# Mutating a nanobody against a DUF971 family protein

An arginine on one of the target's helices offers a binder two kinds of surface: a positively charged tip and a long hydrocarbon stem. The target is a DUF971 family protein from Ilumatobacter, possibly just one domain of it, and the binder is a 115-residue nanobody. None of these binders has been made or assayed, so every structure and outcome is a computed prediction.

Target sequence: MSAGDVVGIEVERDSHMAVTFDDDVTVRYGVGELRLACPCATCVGRRNAGESVSPAVERGELVSITDAALAGAFGINLDWSDGHRTGIYAWTYLREAFDTGRLGTAA

Starting nanobody: EVQLVESGGGLVQTGDSLRLSCAASGSVFNIGVLAWFRQAPGKQRELVARVLLSGVANYADFAKVRFTISRDTAKQTVYLQMSSLRPEDTAVYYCAVLLVDIDYWGQGTQVTVSS

In silico complex, binder last:
């Protein structure tokens, strides 16, 4: 069963994260869109309440990935220059968001 | 409160061009995928075009040649330029902001293309 296995990850801290999935699809996720799409409970709650997730990104300011750590086999934890660090991005979350046109572009 | 307001619809003839606009209160177009959908009577709402935050645009097959989506982030406005309009393009056109867990929709603007 392919659970969205990943065979390659590249992080360009000020620009994007590129993920290559086991079906040889590579998706590029911009840092701004990733920050706004953070899946942590706080950010989900803010989006569902119509509240700002990241005022800096909404104003067009750059946020950068300051650290990235694998979360077991299922995802990646991203730390951000605005101090946010609670988001664990499951590979299945990233892939579904791409497949439904909400995040990322084909590389 | 996020409000999306479409404008620019109307009655036109086959072959005409038309530009739809969608304006938002606040900076909502800086946070998600911007899209145009349409719904003809008796049909399901269908994607026409979308533009990602990165600036990359995708189009439905029927729109690839004839329609162009664009955004003006300074004005918080997204456009749909439609050319070579056909009676089959008759529909209510909706703009939307698509986020990963919630979508915002406008109320729609009617486009009617006569033969």
């Amino acid at each position: 069963m392919s659970a969205g296995d990943v065979v390659g990850i590249e992080v360009e801290r000020d620009s994007h994260m590129a993920v290559t999935f086991d079906d040889d699809v590579t998706v590029r996720y911009g840092v701004g869109e990733l920050r706004l799409a953070c899946p942590c409970a706080t950010c989900v709650g803010r989006r569902n309440a119509g509240e700002s997730v990241s005022p800096a990104v909404e104003r067009g300011e750059l946020v950068s990935i300051t650290d990235a750590a694998l979360a077991g086999a299922f995802g990646i934890n991203l730390d951000w220059s605005d101090g946010h660090r609670t988001g664990i991005y499951a590979w299945t979350y990233l892939r579904e968001a791409f497949d439904t046109g909400r995040l990322g572009t084909a590389a | 409160e996020v409000q999306l307001v479409e404008s620019g619809g109307g009655l036109v003839q086959t072959g005409d061009s038309l530009r739809l606009s969608c304006a938002a209160s606040g900076s909502v177009f800086n946070i998600g995928v911007l899209a145009w959908f349409r719904q003809a009577p008796g049909k399901q709402r269908e994607l026409v075009a979308r533009v990602l935050l990165s600036g990359v645009a995708n189009y439905a097959d029927f729109a690839k040649v004839r329609f162009t989506i664009s955004r003006d982030t300074a004005k918080q406005t997204v456009y749909l330029q439609m050319s070579s309009l056909r009676p089959e393009d008759t529909a209510v056109y909706y703009c939307a902001v698509l986020l990963v867990d919630i979508d915002y929709w406008g109320q729609g603007t009617q486009v009617t293309v006569s033969s």

Numbering is sequential along each chain and follows no antibody scheme. Mutations are always in the binder, and target residues are labelled as such. The arginine is target R47. At the start, the binder's CDR3 loop meets it along with target R102, while CDR1 touches target L36 and E58 and CDR2 touches target E33. Each round mutates the current lead, the best design so far, and is judged against it.

## Round 1: D103Y

Binder D103, in CDR3, forms a salt bridge with target R102. The D103Y mutation severely compromises predicted affinity, and the starting design stays the lead. The variant has no reliable pose from which to read contacts, but tyrosine is neutral and bulky, so the lost charge pairing is a plausible cause.

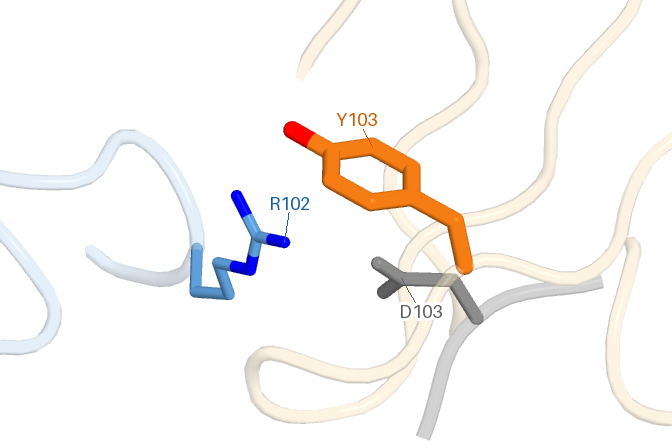
D103Y is overlaid on the earlier design's pose near target R102, with the old side chain gray, the new one orange and target residues blue. Each close-up shows one of several predicted models, with close polar atoms joined by dashes; the discussion ignores those that don't recur across predictions.

## Round 2: L99E and D103Q

Binder L99, also in CDR3, hydrogen-bonds through its backbone to target R102, the salt-bridge partner of D103. The predicted call for L99E with D103Q is greatly reduced binding. Again no dependable pose emerges. Glutamine removes one negative charge and glutamate puts another where a hydrophobic residue stood; either could be responsible.

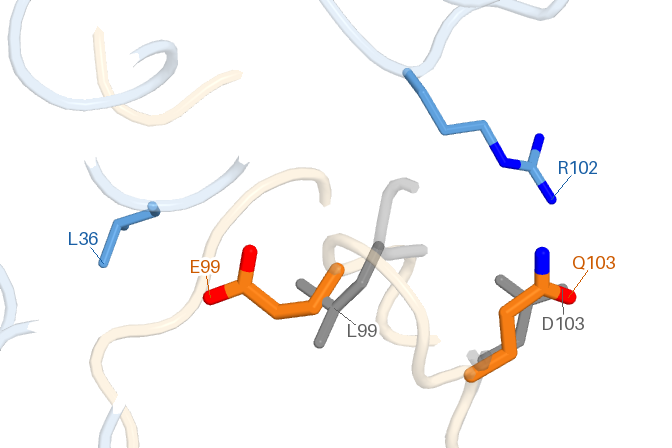
L99E and D103Q are overlaid on the earlier design's pose, with target L36 and R102.

## Round 3: L99W

Here L99, with its backbone bond to target R102, is changed alone. L99W may render the binder far less potent than the current lead, according to the prediction. The variant cannot be placed on the target with confidence. Tryptophan can offer the same backbone bond, which suggests that the trouble lies in the size or shape of its side chain.

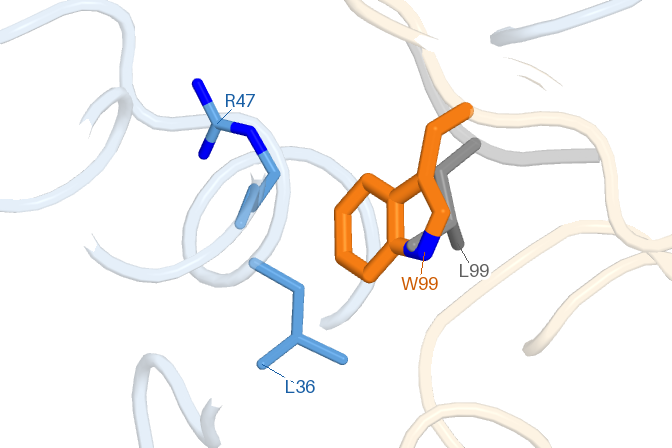
L99W is shown with target L36 and R47.

## Round 4: S27D and Y104F

Binder S27, in CDR1, grazes target E58, and Y104, in CDR3, grazes target R47 and G50. With S27D and Y104F, modelled binding is about on par with the current lead, and neither is kept. D27 sits near the like charge of target E58, F104 touches as lightly as tyrosine did, and binder R50 loses its hydrogen bond to the backbone of target T100. Both positions seem too peripheral to matter much.

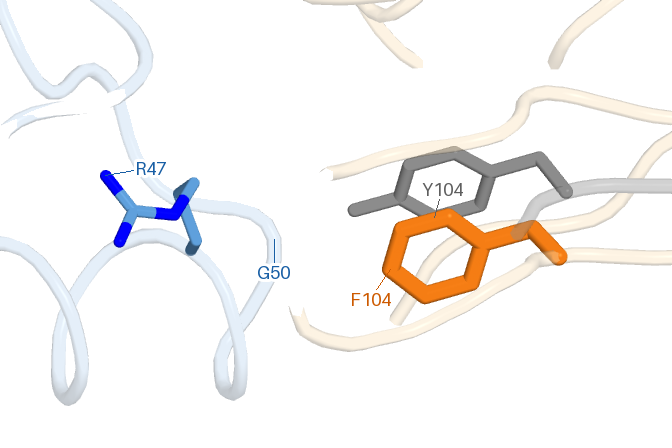
Y104F is shown with target R47 and G50.

## Round 5: I102V

Binder I102, in CDR3, makes only glancing contact with target R47 and N48. For I102V the predicted verdict is favorable, and the variant becomes the current lead. Valine, shorter by one carbon, rests against target R47, perhaps because the smaller side chain lets the loop settle on the arginine's stem. The gain comes despite the loss of the bond from binder R50 to target T100.

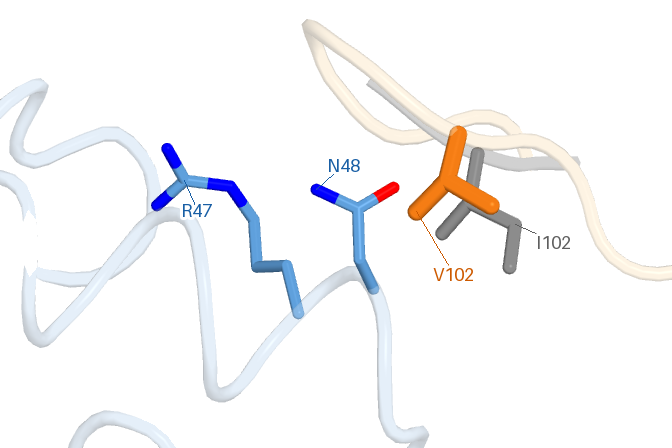
I102V is shown with target R47 and N48.

## Round 6: N30L and L99Y

Binder N30, in CDR1, touches target E58 and hydrogen-bonds to its backbone, while L99 now lies against target R47 as well as bonding to target R102. Together, N30L and L99Y compromise predicted affinity, and both are dropped. Y99 preserves the leucine's contacts, but L30, with no amide to form a hydrogen bond, has no stable partner. Binder V100 also leaves target R47 and L103. The lost polar anchor and the disturbed CDR3 may each contribute.

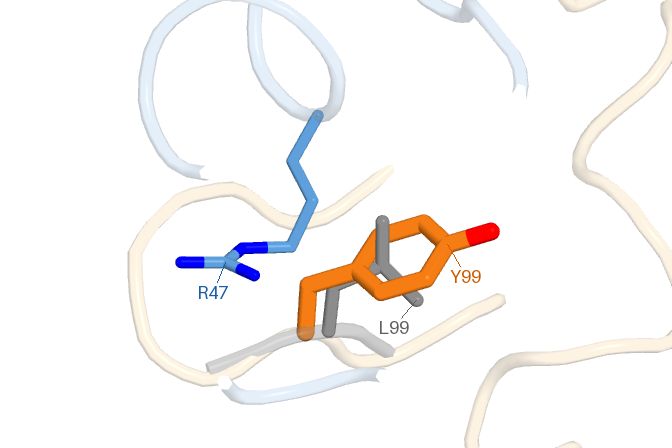
L99Y is shown with target R47.

## Round 7: S27D

Binder S27, still only brushing target E58, is now mutated alone. The predicted call for S27D is essentially no change in binding, so the lead stands. D27 makes no lasting contact, and binder Y104 loses a hydrogen bond to the backbone of target G50. The added charge probably remains in solvent at the edge of the interface.

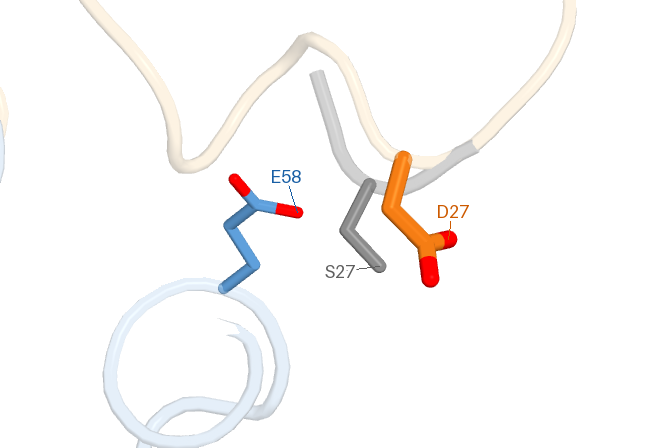
S27D is shown with target E58.

## Round 8: L99I

Binder L99 contacts target R47 and, through its backbone, target R102. L99I is expected to render the binder less potent than the current lead, and is not kept. I99 still touches target R47, but the backbone bond disappears, as does the contact between binder V100 and target R47. Isoleucine branches closer to the backbone than leucine, which may distort the loop although the two are equal in size.

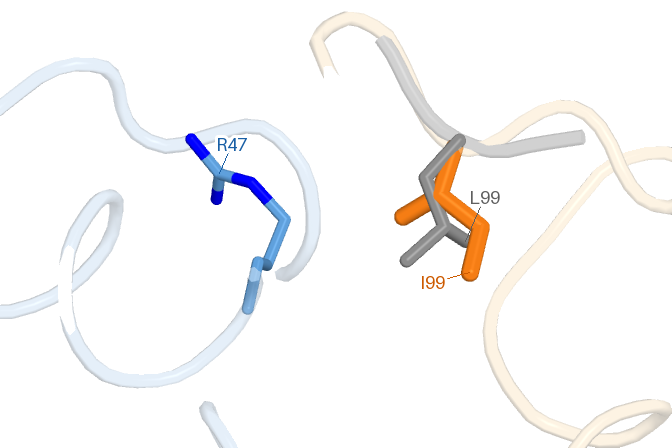
L99I is shown with target R47.

## Round 9: L53Y

Binder L53, in CDR2, leans on target E33. With L53Y, modelled binding is tighter than in the current lead, and the mutation is carried forward. Y53 spreads across target G32, E33 and L36. Glycine leaves a helix surface exposed, and a flat ring probably covers it better than leucine can. Elsewhere, binder V2, S27 and Y104 gain contacts, while N30 loses its bond to the backbone of target E58 and binder V56 leaves target T105.

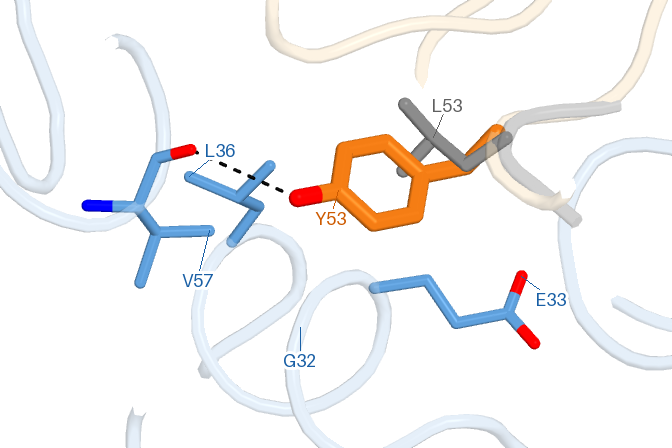
L53Y is shown with target G32, E33, L36 and V57.

## Round 10: F29S and G32L

Neither F29 nor G32, both in the binder's CDR1, has a steady contact with the target. For F29S with G32L the predicted verdict is strongly favorable, and the pair enters the current lead. S29 touches target S52, and L32 lies against target E33, L36 and L103. Binder N30 gains contacts with target R47 and S52 and a hydrogen bond to the backbone of target E51, while binder V2, S27 and I31 give up contacts. Leucine plausibly fills a hydrophobic gap, and removing phenylalanine may let the loop reseat, but the credit cannot be divided.

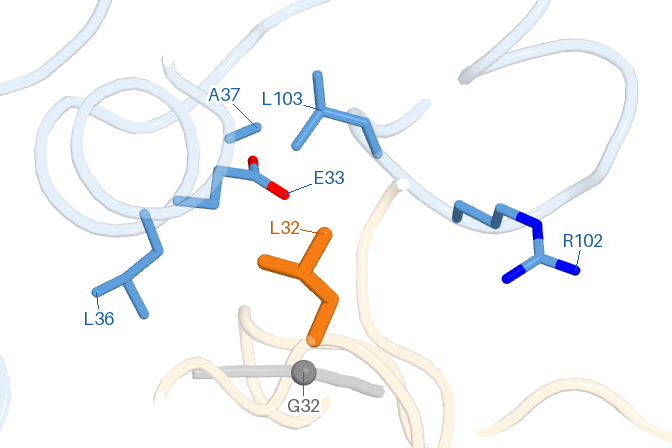
G32L is shown with target E33, L36, A37, R102 and L103.

## Round 11: D101E

Binder D101, in CDR3, both rests on target R47 and forms a salt bridge with it. The D101E mutation weakens predicted affinity and is set aside. E101 retains both interactions, yet binder L99 and V102 come away from the arginine, and binder L32 trades target L36 for A37. The longer acid may hold the loop farther out, a cost that new hydrogen bonds from binder R50 and Y53 apparently do not repay.

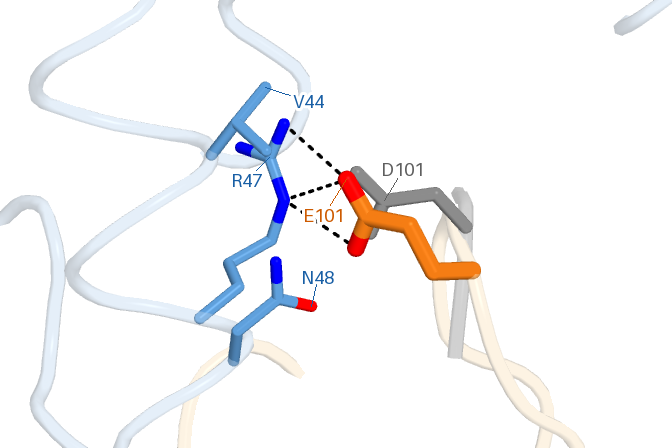
D101E is shown with target V44, R47 and N48.

## Round 12: N30M and Y53R

Binder N30 now touches target R47, S52 and V53, bonds to the backbone of target E51 and V53, and uses its own backbone to bond to target E58. Binder Y53 covers target G32, E33 and L36. The predicted call for N30M with Y53R is much weaker binding, and the lead is unchanged. M30 touches target R47 and E58 but forms none of those bonds. R53 keeps target L36 and bonds to the backbone of target V57, but leaves target G32 and E33. Losing the amide, the ring or both could explain the drop.

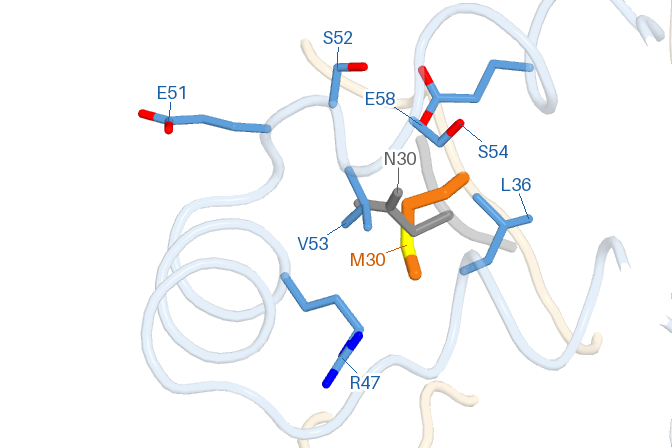
N30M is shown with target L36, R47, E51, S52, V53, S54 and E58.

## Round 13: S29W

Binder S29 sits against target S52. S29W is predicted to render the binder far less potent, and serine stays. W29 actually touches more, reaching target E51, S52 and E58 and bonding to the backbone of target G50. However, binder N30 loses its bond to target E58, and binder V102 leaves target R47. The large ring seems to win peripheral contacts by displacing more valuable ones.

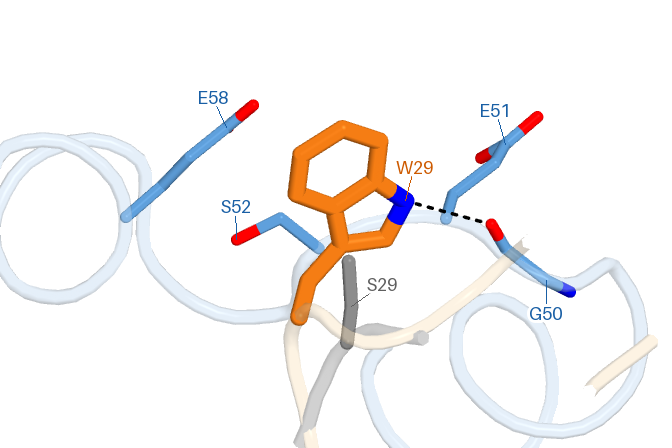
S29W is shown with target G50, E51, S52 and E58.

## Round 14: N30T and L99A

Binder N30 holds its network with target E51, V53 and E58, and L99 contacts target R47 and R102. With N30T and L99A, modelled binding is far looser than in the current lead, and neither is retained. T30 touches target L36 and R47 without hydrogen bonding. A99 keeps the backbone bond but no longer reaches target R47, and binder D101 and V102 stop packing there too. Both replacements may be too short, though their effects cannot be separated.

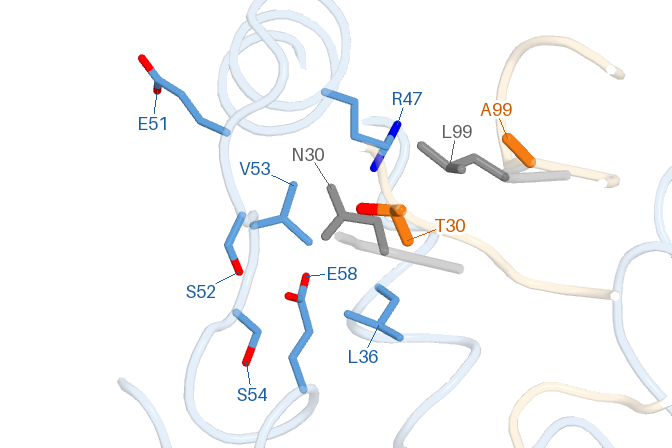
N30T and L99A are shown with target L36, R47, E51, S52, V53, S54 and E58.

## Round 15: S29P

The partner of binder S29 is still target S52. For S29P the predicted verdict is neutral, so the lead keeps its serine. P29 lies along target G50, E51 and S52 and leaves the other contacts intact. Compactness appears to matter more here than the serine hydroxyl.

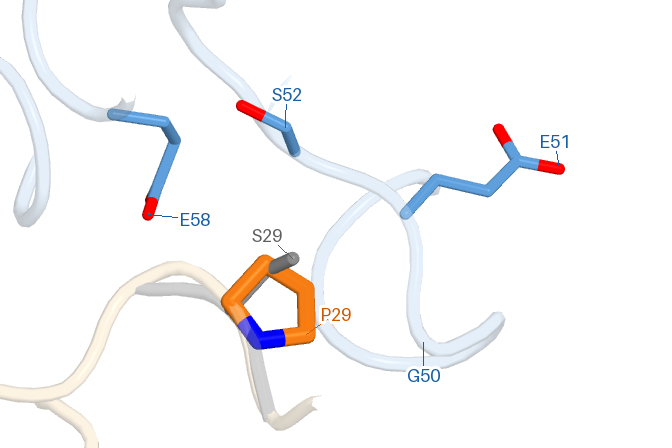
S29P is shown with target G50, E51, S52 and E58.

## Round 16: L99M

Binder L99 again starts against target R47, with its backbone bonded to target R102. The L99M mutation sharply compromises predicted affinity and is discarded. M99 keeps the bond but leaves the arginine, and the packing of binder D101 and V102 goes with it. New contacts of binder R50 and Y53 do not compensate. Flexible, unbranched methionine probably cannot brace the loop as leucine does.

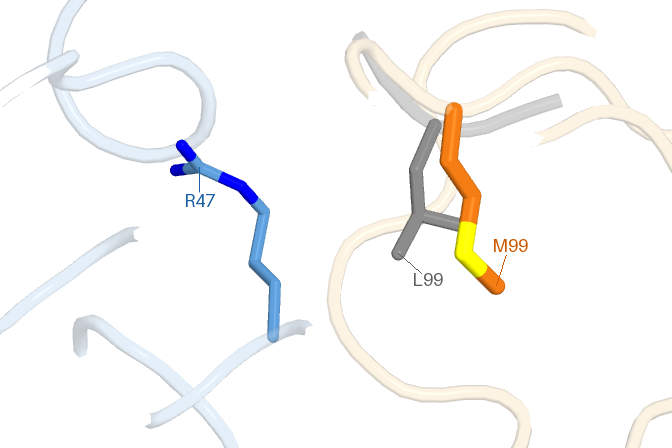
L99M is shown with target R47.

## Round 17: L32Y

Binder L32 nestles among target E33, L36 and L103. The predicted call for L32Y is greatly reduced binding, and leucine stays. The pose shifts: Y32 touches target L36 and R47 and bonds to the backbone of target L36, while binder S29 leaves target S52 and N30 loses target R47 and its bond to target E51. The ring is likely too large for the space that leucine fills.

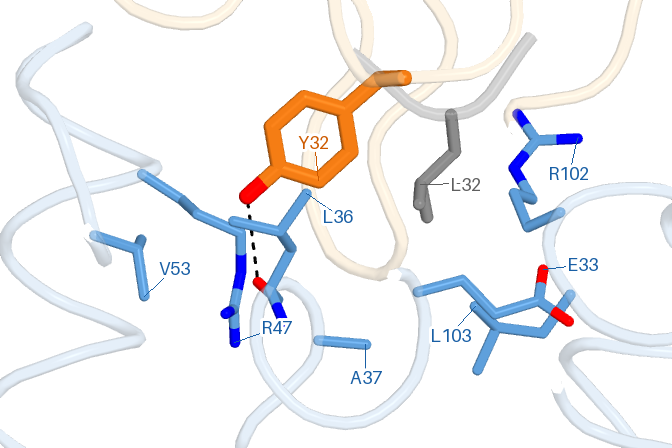
L32Y is shown with target E33, L36, A37, R47, V53, R102 and L103.

## The resulting design

The best design comes from round 10 and carries F29S, G32L, L53Y and I102V. It is predicted to bind far better than the starting nanobody, with a confidently modelled interface.

Final nanobody: EVQLVESGGGLVQTGDSLRLSCAASGSVSNILVLAWFRQAPGKQRELVARVLYSGVANYADFAKVRFTISRDTAKQTVYLQMSSLRPEDTAVYYCAVLLVDVDYWGQGTQVTVSS

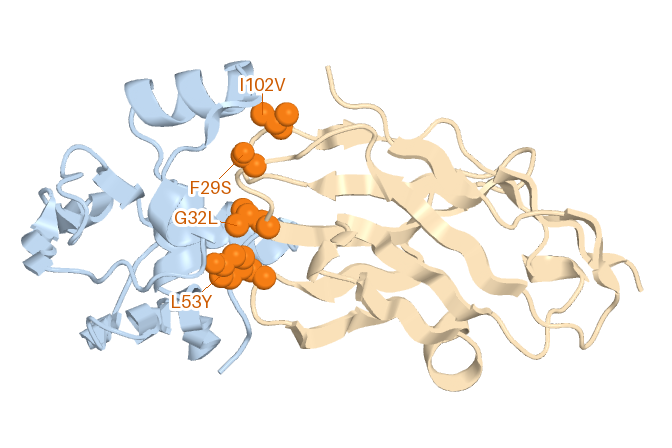
The final complex is shown with the target pale blue, the binder pale orange and the side chains that differ from the start as orange spheres.

## What the target wants from a binder

The predictions favor a CDR3 fitted closely around target R47, with binder L99, V100 and V102 supplying hydrophobic contact and the short acid D101 pairing with its charge. Position 99 appears especially exacting, since every variant lacking leucine there fares worse. A second acid, binder D103, is favored opposite target R102, which binder V33 also touches.

On the surface around target E33 and L36, the predictions favor a medium-sized aliphatic residue at binder position 32 and a flat aromatic ring at 53. Binder position 29 suits a compact residue such as serine or proline. At 30, asparagine bonds to the target backbone and seems worth keeping, although it is only ever replaced alongside another mutation. Binder positions 27 and 104 tolerate the changes tried.

The changes to avoid are large rings at binder positions 29 and 32, a longer acid at 101, loss of the charge at 103, and even conservative substitutions at 99. In these models, extra contacts at the rim do not make up for loosening the fit around target R47.